Biochemist: The target is a bacterial GCN5-related N-acetyltransferase. What is the site like?

Structural biologist: It spans strands, loops and parts of helices, mixing charged and hydrophobic side chains. Every structure and binding outcome here comes from computed models of the complex, not from measurement.

Biochemist: The target sequence is: MKIRKADHSDVEALVSIIRASFKTVADRFNLTLENCPRHPSNCTQDWVAAALDQGVHYYILEMDEGPVGCVALEQAGPDVCYMERLAVLPDLRNQGLGRALADFALKQAKTLGCNRVEIGIIAEQLDLKDWYAKIGFTDNGEKEFPHLPFRVAFMVYALS

Our first template, a 64-residue minibinder with two helices, is: MLAFLKKKEKEYEKDLKEAKKEVRKWAKENGLSMKSPEAQKALQEAIQEVRNKYREYLGFGSSI

Predicted starting complex, target first:
């Protein structure tokens, strides 16, 4: 098992992992191209390539059989990093791979100079919220947006 | 819904182009190559500011 920084040669693998991982979320919450076109289950190569060009850091988790997970980290200002696109292939979940990716991203965020890492999740994903809380994320508010069919819960991890 | 988001995407691309153009103008005015560390830092900051403005429309979430 190895986590490394991704580049443009990884775009196809990243898109496949993100789509497969977030498909299960989309099925659970009835998210479609019509009601939530920007949901990660609809990820395209153009989205990932643009993110890389715009300074977003992608990290890819490789096993012997190939890429199986990823996470993205974006330094949105001098103090704050956003963590997003935390994804593991559905067949490989519950083996600690998601935690390994999250821990890696938190370490990278500290190296980048961020004082905190922020995430946004579907508020009704209570199991995911509990999972992030066990890592050390705390509640940071909720908000409805007119273009989203769900409430967003924000959480934050303080880096010392 | 789809038309609204496509409009936001076009606004994002327009704002991104304008922000990059402003950095190039600034770099030229200061005798800096766009490959210089100073210009690259300014470029990334400008890109990031535009991304922050459109963050809620570009995607969100996570999954395990």
């Amino acid at each position: 098992m190895k986590i490394r920084k991704a580049d443009h040669s990884d775009v196809e693998a990243l898109v496949s992992i993100i789509r497969a991982s977030f498909k299960t979320v989309a099925d659970r919450f009835n998210l479609t191209l019509e009601n939530c076109p920007r949901h990660p289950s609809n990820c395209t190569q153009d989205w990932v390539a643009a993110a890389l060009d715009q300074g977003v850091h992608y990290y890819i988790l490789e096993m012997d059989e190939g890429p199986v997970g990823c996470v993205a980290l974006e330094q949105a200002g001098p103090d704050v990093c956003y963590m997003e696109r935390l994804a593991v292939l559905p067949d490989l979940r519950n083996q600690g791979l998601g935690r390994a990716l999250a821990d890696f991203a938190l370490k990278q965020a500290k190296t980048l100079g961020c004082n905190r890492v922020e995430i946004g999740i579907i508020a009704e994903q209570l199991d995911l919220k509990d999972w992030y809380a066990k890592i050390g994320f705390t509640d940071n508010g909720e908000k409805e947006f007119p273009h989203l069919p769900f409430r967003v819960a924000f959480m934050v991890y303080a880096l010392s | 819904m789809l038309a609204f988001l496509k409009k936001k995407e076009k606004e994002y691309e327009k704002d991104l182009k304008e922000a990059k153009k402003e950095v190039r103008k600034w770099a030229k005015e200061n005798g800096l190559s766009m490959k210089s560390p100073e210009a690259q830092k300014a470029l990334q900051e400008a890109i990031q500011e535009v991304r922050n403005k459109y963050r809620e429309y570009l995607g969100f979430g996570s999954s395990i």

Each candidate mutates the template, meaning the best binder so far. Is there any benefit from arginine 55 to leucine?

Structural biologist: None; it's a large predicted liability. Arg55, in the binder's second helix, forms salt bridges with the target's Glu74 and Glu84 and rests against Tyr82. Leucine cannot pair with those acids, which may explain why no reliable pose emerges.

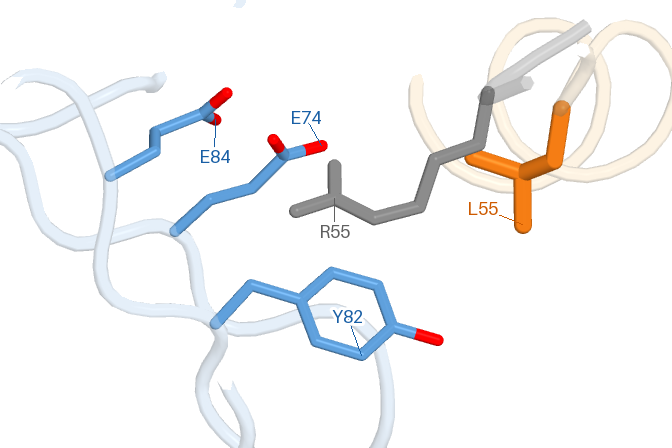
Arginine 55 to leucine, overlaid on the template's pose, with the old side chain gray, the new orange, and target Glu74, Tyr82 and Glu84 blue. Here and below, any dashes link polar atoms that lie close in one sampled model; only those that persist from model to model count as bonds in the text.

Biochemist: Does phenylalanine 4 to leucine, with glutamine 44 to phenylalanine, outperform the template?

Structural biologist: No, predicted performance is on par, so the template stays. Position 4, in the first helix, loses the target's His147. Position 44, in the second, trades a hydrogen bond to the target's Gln54 backbone for glancing contacts with target Gly55 and Gln75. Neither original contact seems essential.

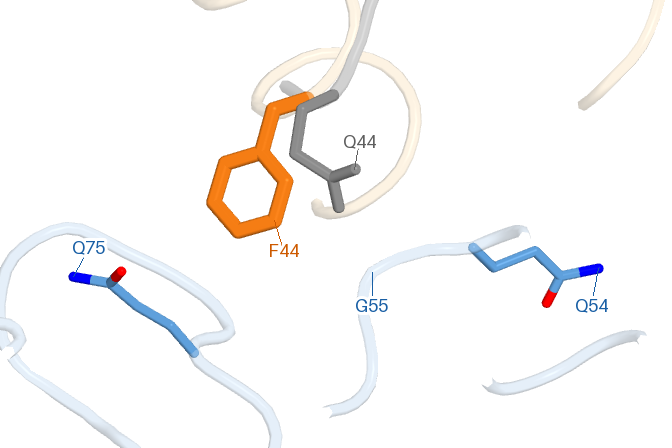
Glutamine 44 to phenylalanine, with target Gln54, Gly55 and Gln75.

Biochemist: If the template acquires arginine 55 to phenylalanine, which way does binding move?

Structural biologist: Sharply downward, in the prediction, with no dependable pose. A ring might still lie against the target's Tyr82, but cannot replace the salt bridges.

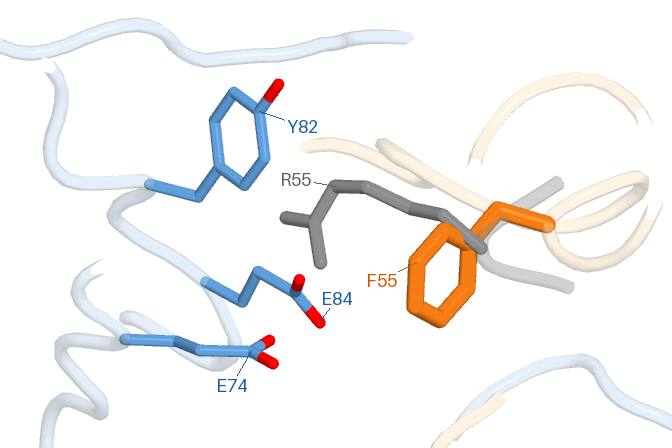
Arginine 55 to phenylalanine, with target Glu74, Tyr82 and Glu84.

Biochemist: Do glutamine 44 to valine and glutamine 48 to isoleucine damage the interface?

Structural biologist: Yes, predicted binding suffers, and the placement is uncertain. These second-helix glutamines hydrogen-bond to the target's Gln54 backbone and Glu74, respectively. Neither new side chain can, and both are beta-branched, which helices tend to dislike. Their effects can't be separated.

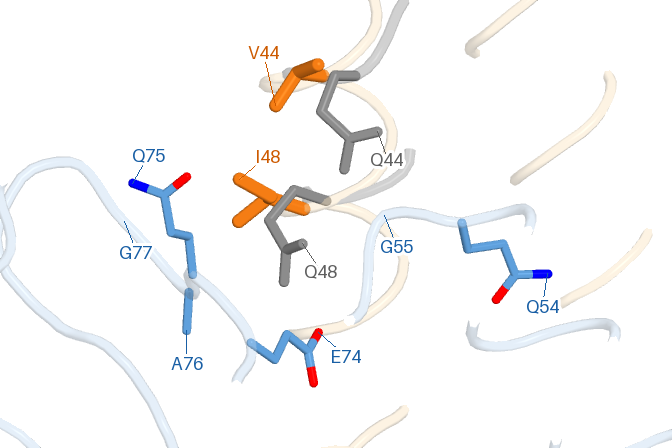
Glutamine 44 to valine and glutamine 48 to isoleucine, with target Gln54, Glu74 and Ala76.

Biochemist: Any benefit from arginine 51 to asparagine plus arginine 55 to tyrosine?

Structural biologist: None; the computed penalty is large, and no convincing pose appears. Binder Arg51, a helical turn from Arg55, hydrogen-bonds to the target's Gln54 and pairs with Glu74. Removing both arginines probably leaves that acid uncompensated.

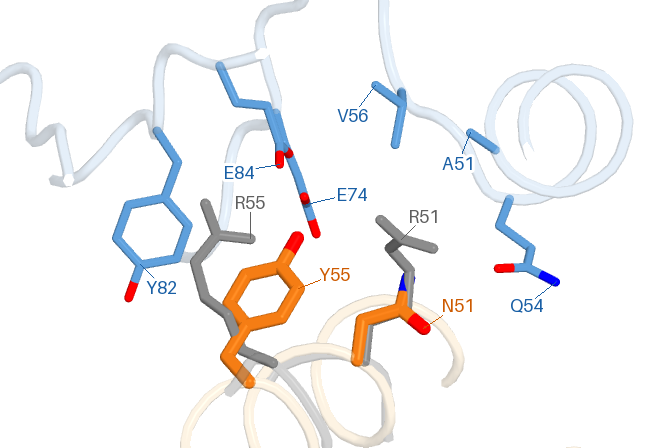
Arginine 51 to asparagine and arginine 55 to tyrosine, overlaid on the template's pose, with target Gln54, Glu74 and Glu84.

Biochemist: Does isoleucine 47 to leucine beat the template?

Structural biologist: No, it's predicted to underperform. Ile47, in the second helix, leans on the target's Gln54. Leucine is similarly hydrophobic, so shape may matter, but without a trustworthy pose the contacts can't tell us.

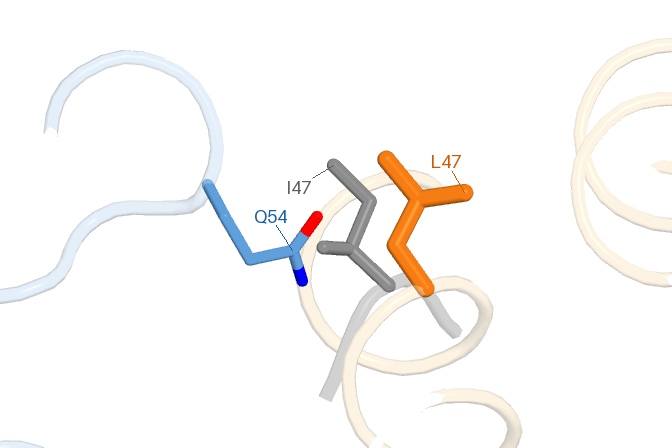
Isoleucine 47 to leucine, with target Gln54.

Biochemist: Where would serine 63 to phenylalanine take binding?

Structural biologist: Upward, the model says, and this becomes the template. In the binder's tail, Ser63 touches the target's Phe22, whereas Phe63 settles against target Phe145, Leu148 and Val152. Covering that hydrophobic patch plausibly supplies the gain.

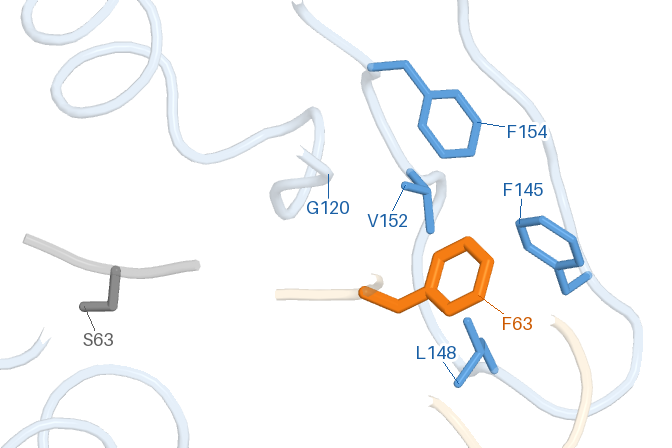
Serine 63 to phenylalanine, the old binder overlaid on the new pose, with target Phe145, Leu148 and Val152.

Biochemist: Do tyrosine 12 to phenylalanine and glycine 59 to leucine harm the interface?

Structural biologist: No, predicted binding benefits, and both carry forward. Position 12, in the first helix, swaps its hydrogen bond to the target's Gln54 for packing. Position 59, in the tail, goes from grazing target Arg85 to grazing Glu84, while binder Phe63 loses target Leu148. These contacts don't explain the gain.

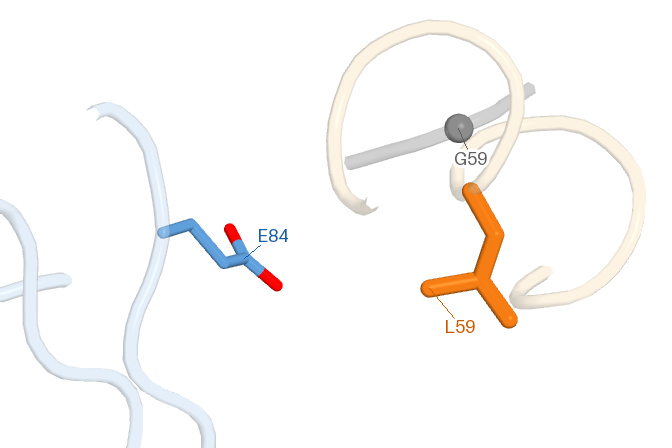
Glycine 59 to leucine, with target Glu84.

Biochemist: Is anything gained from phenylalanine 12 to alanine with phenylalanine 63 to lysine?

Structural biologist: Nothing; predicted binding falls steeply, with no settled pose. In this template, Phe12 meets the target's Gln54, and Phe63 its Ile119, Gly120, Val152 and Phe154. Alanine removes bulk and lysine brings charge to a hydrophobic surface; either could be responsible.

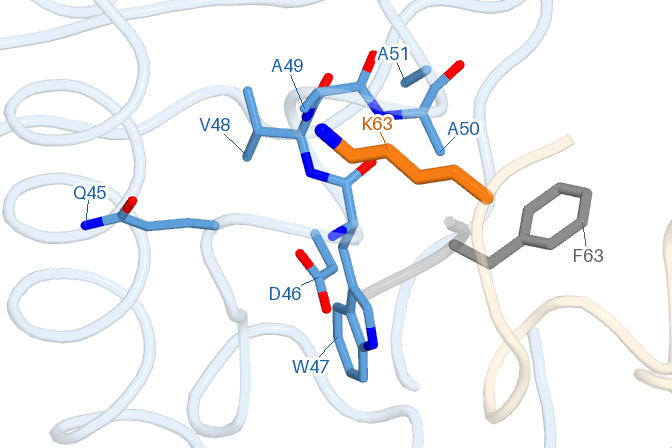
Phenylalanine 63 to lysine, overlaid on the template's pose, with target Gln45 through Ala51.

Biochemist: Is it fair to say arginine 55 to histidine outperforms the template?

Structural biologist: No, it underperforms badly in the prediction. His55 still contacts the target's Tyr82, but the salt bridges to Glu74 and Glu84 vanish. Histidine is shorter and mostly neutral, suggesting this position needs charge and reach.

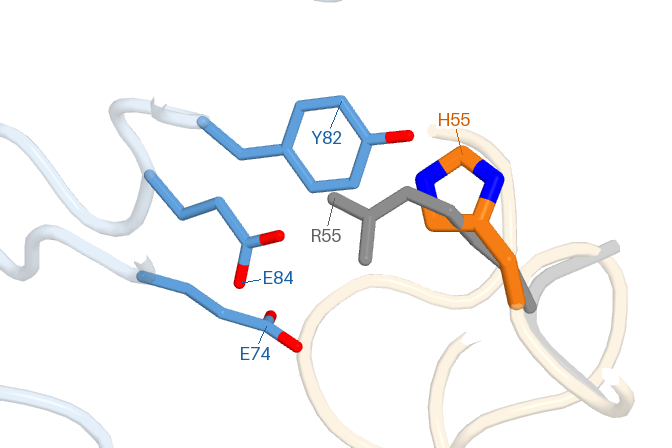
Arginine 55 to histidine, with target Glu74, Tyr82 and Glu84.

Biochemist: Suppose the template takes isoleucine 47 to glutamine and isoleucine 64 to glutamine. Which way does binding go?

Structural biologist: Downward, as modelled. Gln47 only brushes the target's Asp53 and Gln54. At the binder's tip, Gln64 keeps target Phe22 and gains Leu128 and a hydrogen bond to the Leu86 backbone, but leaves Pro40, Ile122 and Phe150. Lost hydrophobic packing at either position may outweigh that bond.

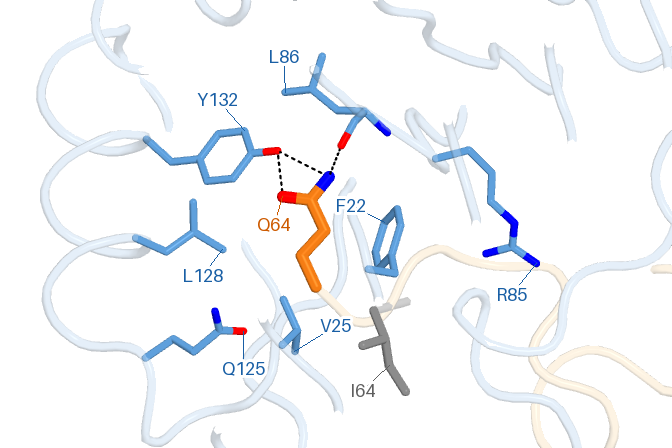
Isoleucine 64 to glutamine, with target Phe22, Leu86 and Leu128.

Biochemist: Can you tell me whether leucine 5 to isoleucine, with isoleucine 64 to phenylalanine, does damage?

Structural biologist: It doesn't; binding is expected to improve, and both join the template. Ile5, in the first helix, keeps the target's Pro37 and exchanges His147 for Arg38. Phe64 retains target Pro40, Ile122 and Phe150, leaves Phe22, and adds Gly120, Ile121 and Val152, while its backbone hydrogen-bonds to Arg85 and Gly120. The ring may seat the tail more snugly, though neither mutation appears alone.

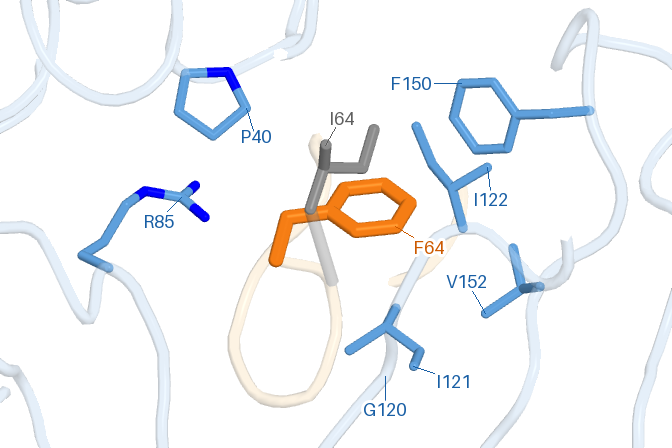
Isoleucine 64 to phenylalanine, with target Pro40, Arg85, Gly120 and Phe150.

Biochemist: Any benefit from glutamine 48 to leucine and phenylalanine 63 to tyrosine?

Structural biologist: None; together they're a predicted liability. Leu48 keeps the target's Ala76 but loses the Glu74 hydrogen bond. Tyr63 keeps target Phe154 but loses Phe145 and a backbone hydrogen bond to Arg85. Its hydroxyl may suit those hydrophobic surroundings poorly, but either mutation could contribute.

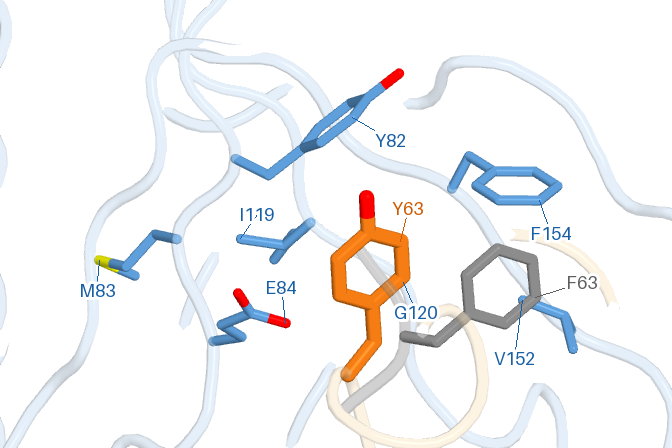
Phenylalanine 63 to tyrosine, with target Tyr82, Val152 and Phe154.

Biochemist: Does the leucine 58 to proline candidate outperform the template?

Structural biologist: No, its computed binding is far worse, and its pose unresolved. Leu58 ends the second helix, touching the target's Arg38 and hydrogen-bonding to it through the backbone. Proline may distort that turn and misdirect the tail.

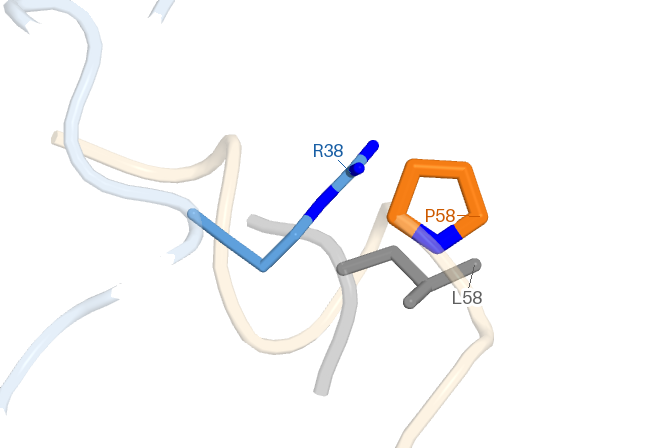
Leucine 58 to proline, with target Arg38.

Biochemist: Which direction would binding move with phenylalanine 12 to leucine?

Structural biologist: Far downward, by prediction, with no credible pose. Phe12 now only skims the target's Gln54, too little to explain this. Since tyrosine also serves here, an aromatic ring might support the binder's own fold.

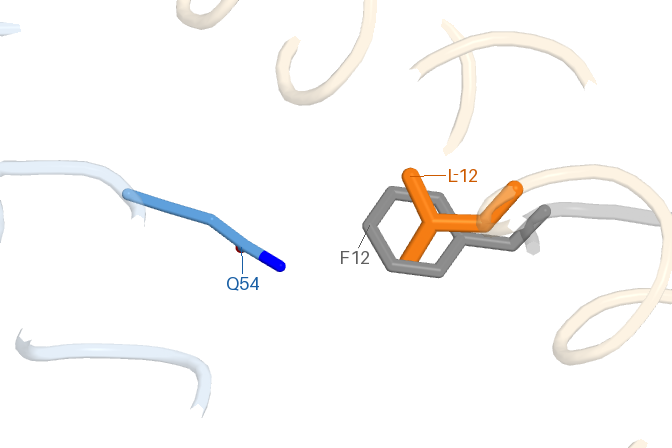
Phenylalanine 12 to leucine, with target Gln54.

Biochemist: Do glutamate 56 to glutamine and glycine 61 to phenylalanine hurt the interface?

Structural biologist: Yes, modelled binding suffers greatly, and the binder can't be placed reliably. Glu56, in the second helix, lies against the target's Phe145 and His147. The tail's Gly61 hydrogen-bonds through its backbone to target Glu74 and Glu84. A ring might not fit there, though the lost charge could also matter.

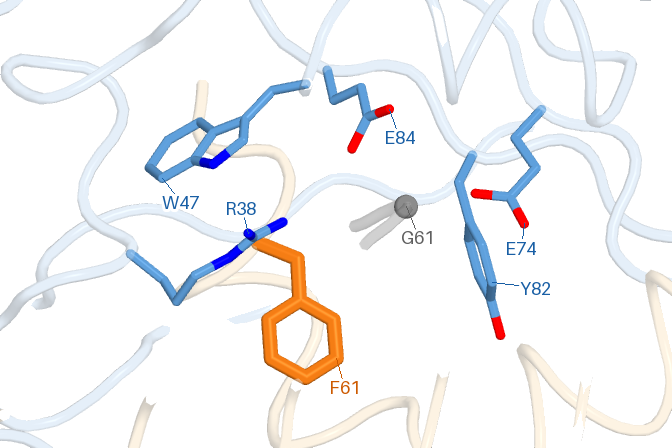
Glycine 61 to phenylalanine, overlaid on the template's pose, with target Glu74, Tyr82 and Glu84.

Biochemist: Which candidate ranks best overall?

Structural biologist: The one carrying Ile5, Phe12, Leu59, Phe63 and Phe64, predicted to bind far better than the start, with a confidently modelled interface: MLAFIKKKEKEFEKDLKEAKKEVRKWAKENGLSMKSPEAQKALQEAIQEVRNKYREYLLFGSFF

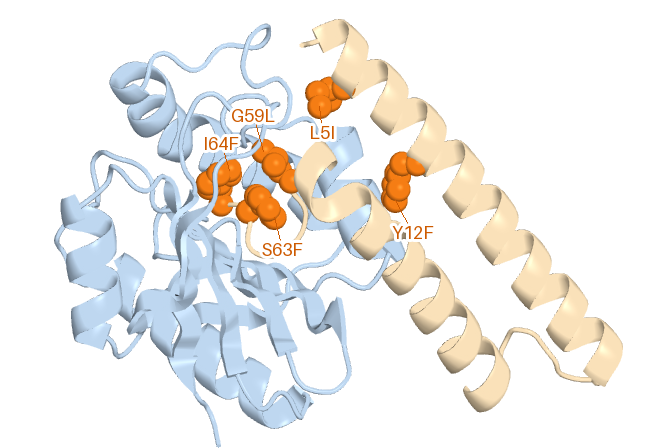
The final complex, with the target pale blue, the binder pale orange, and side chains differing from the start as orange spheres.

Biochemist: So what does this target want from a binder?

Structural biologist: The predictions favor a second helix presenting Arg55 to the target's acidic patch around Glu74, probably supported by Arg51, hydrogen-bonding Gln48 and hydrophobic Ile47. They favor phenylalanines at binder positions 63 and 64, against the hydrophobic surface around target Phe145, Phe150 and Phe154, and an aromatic ring at binder position 12. They argue against uncharged replacements for Arg55 and proline at 58. Less certainly, because those mutations come in pairs, they disfavor bulk at 61 and polar or charged groups at 63 and 64.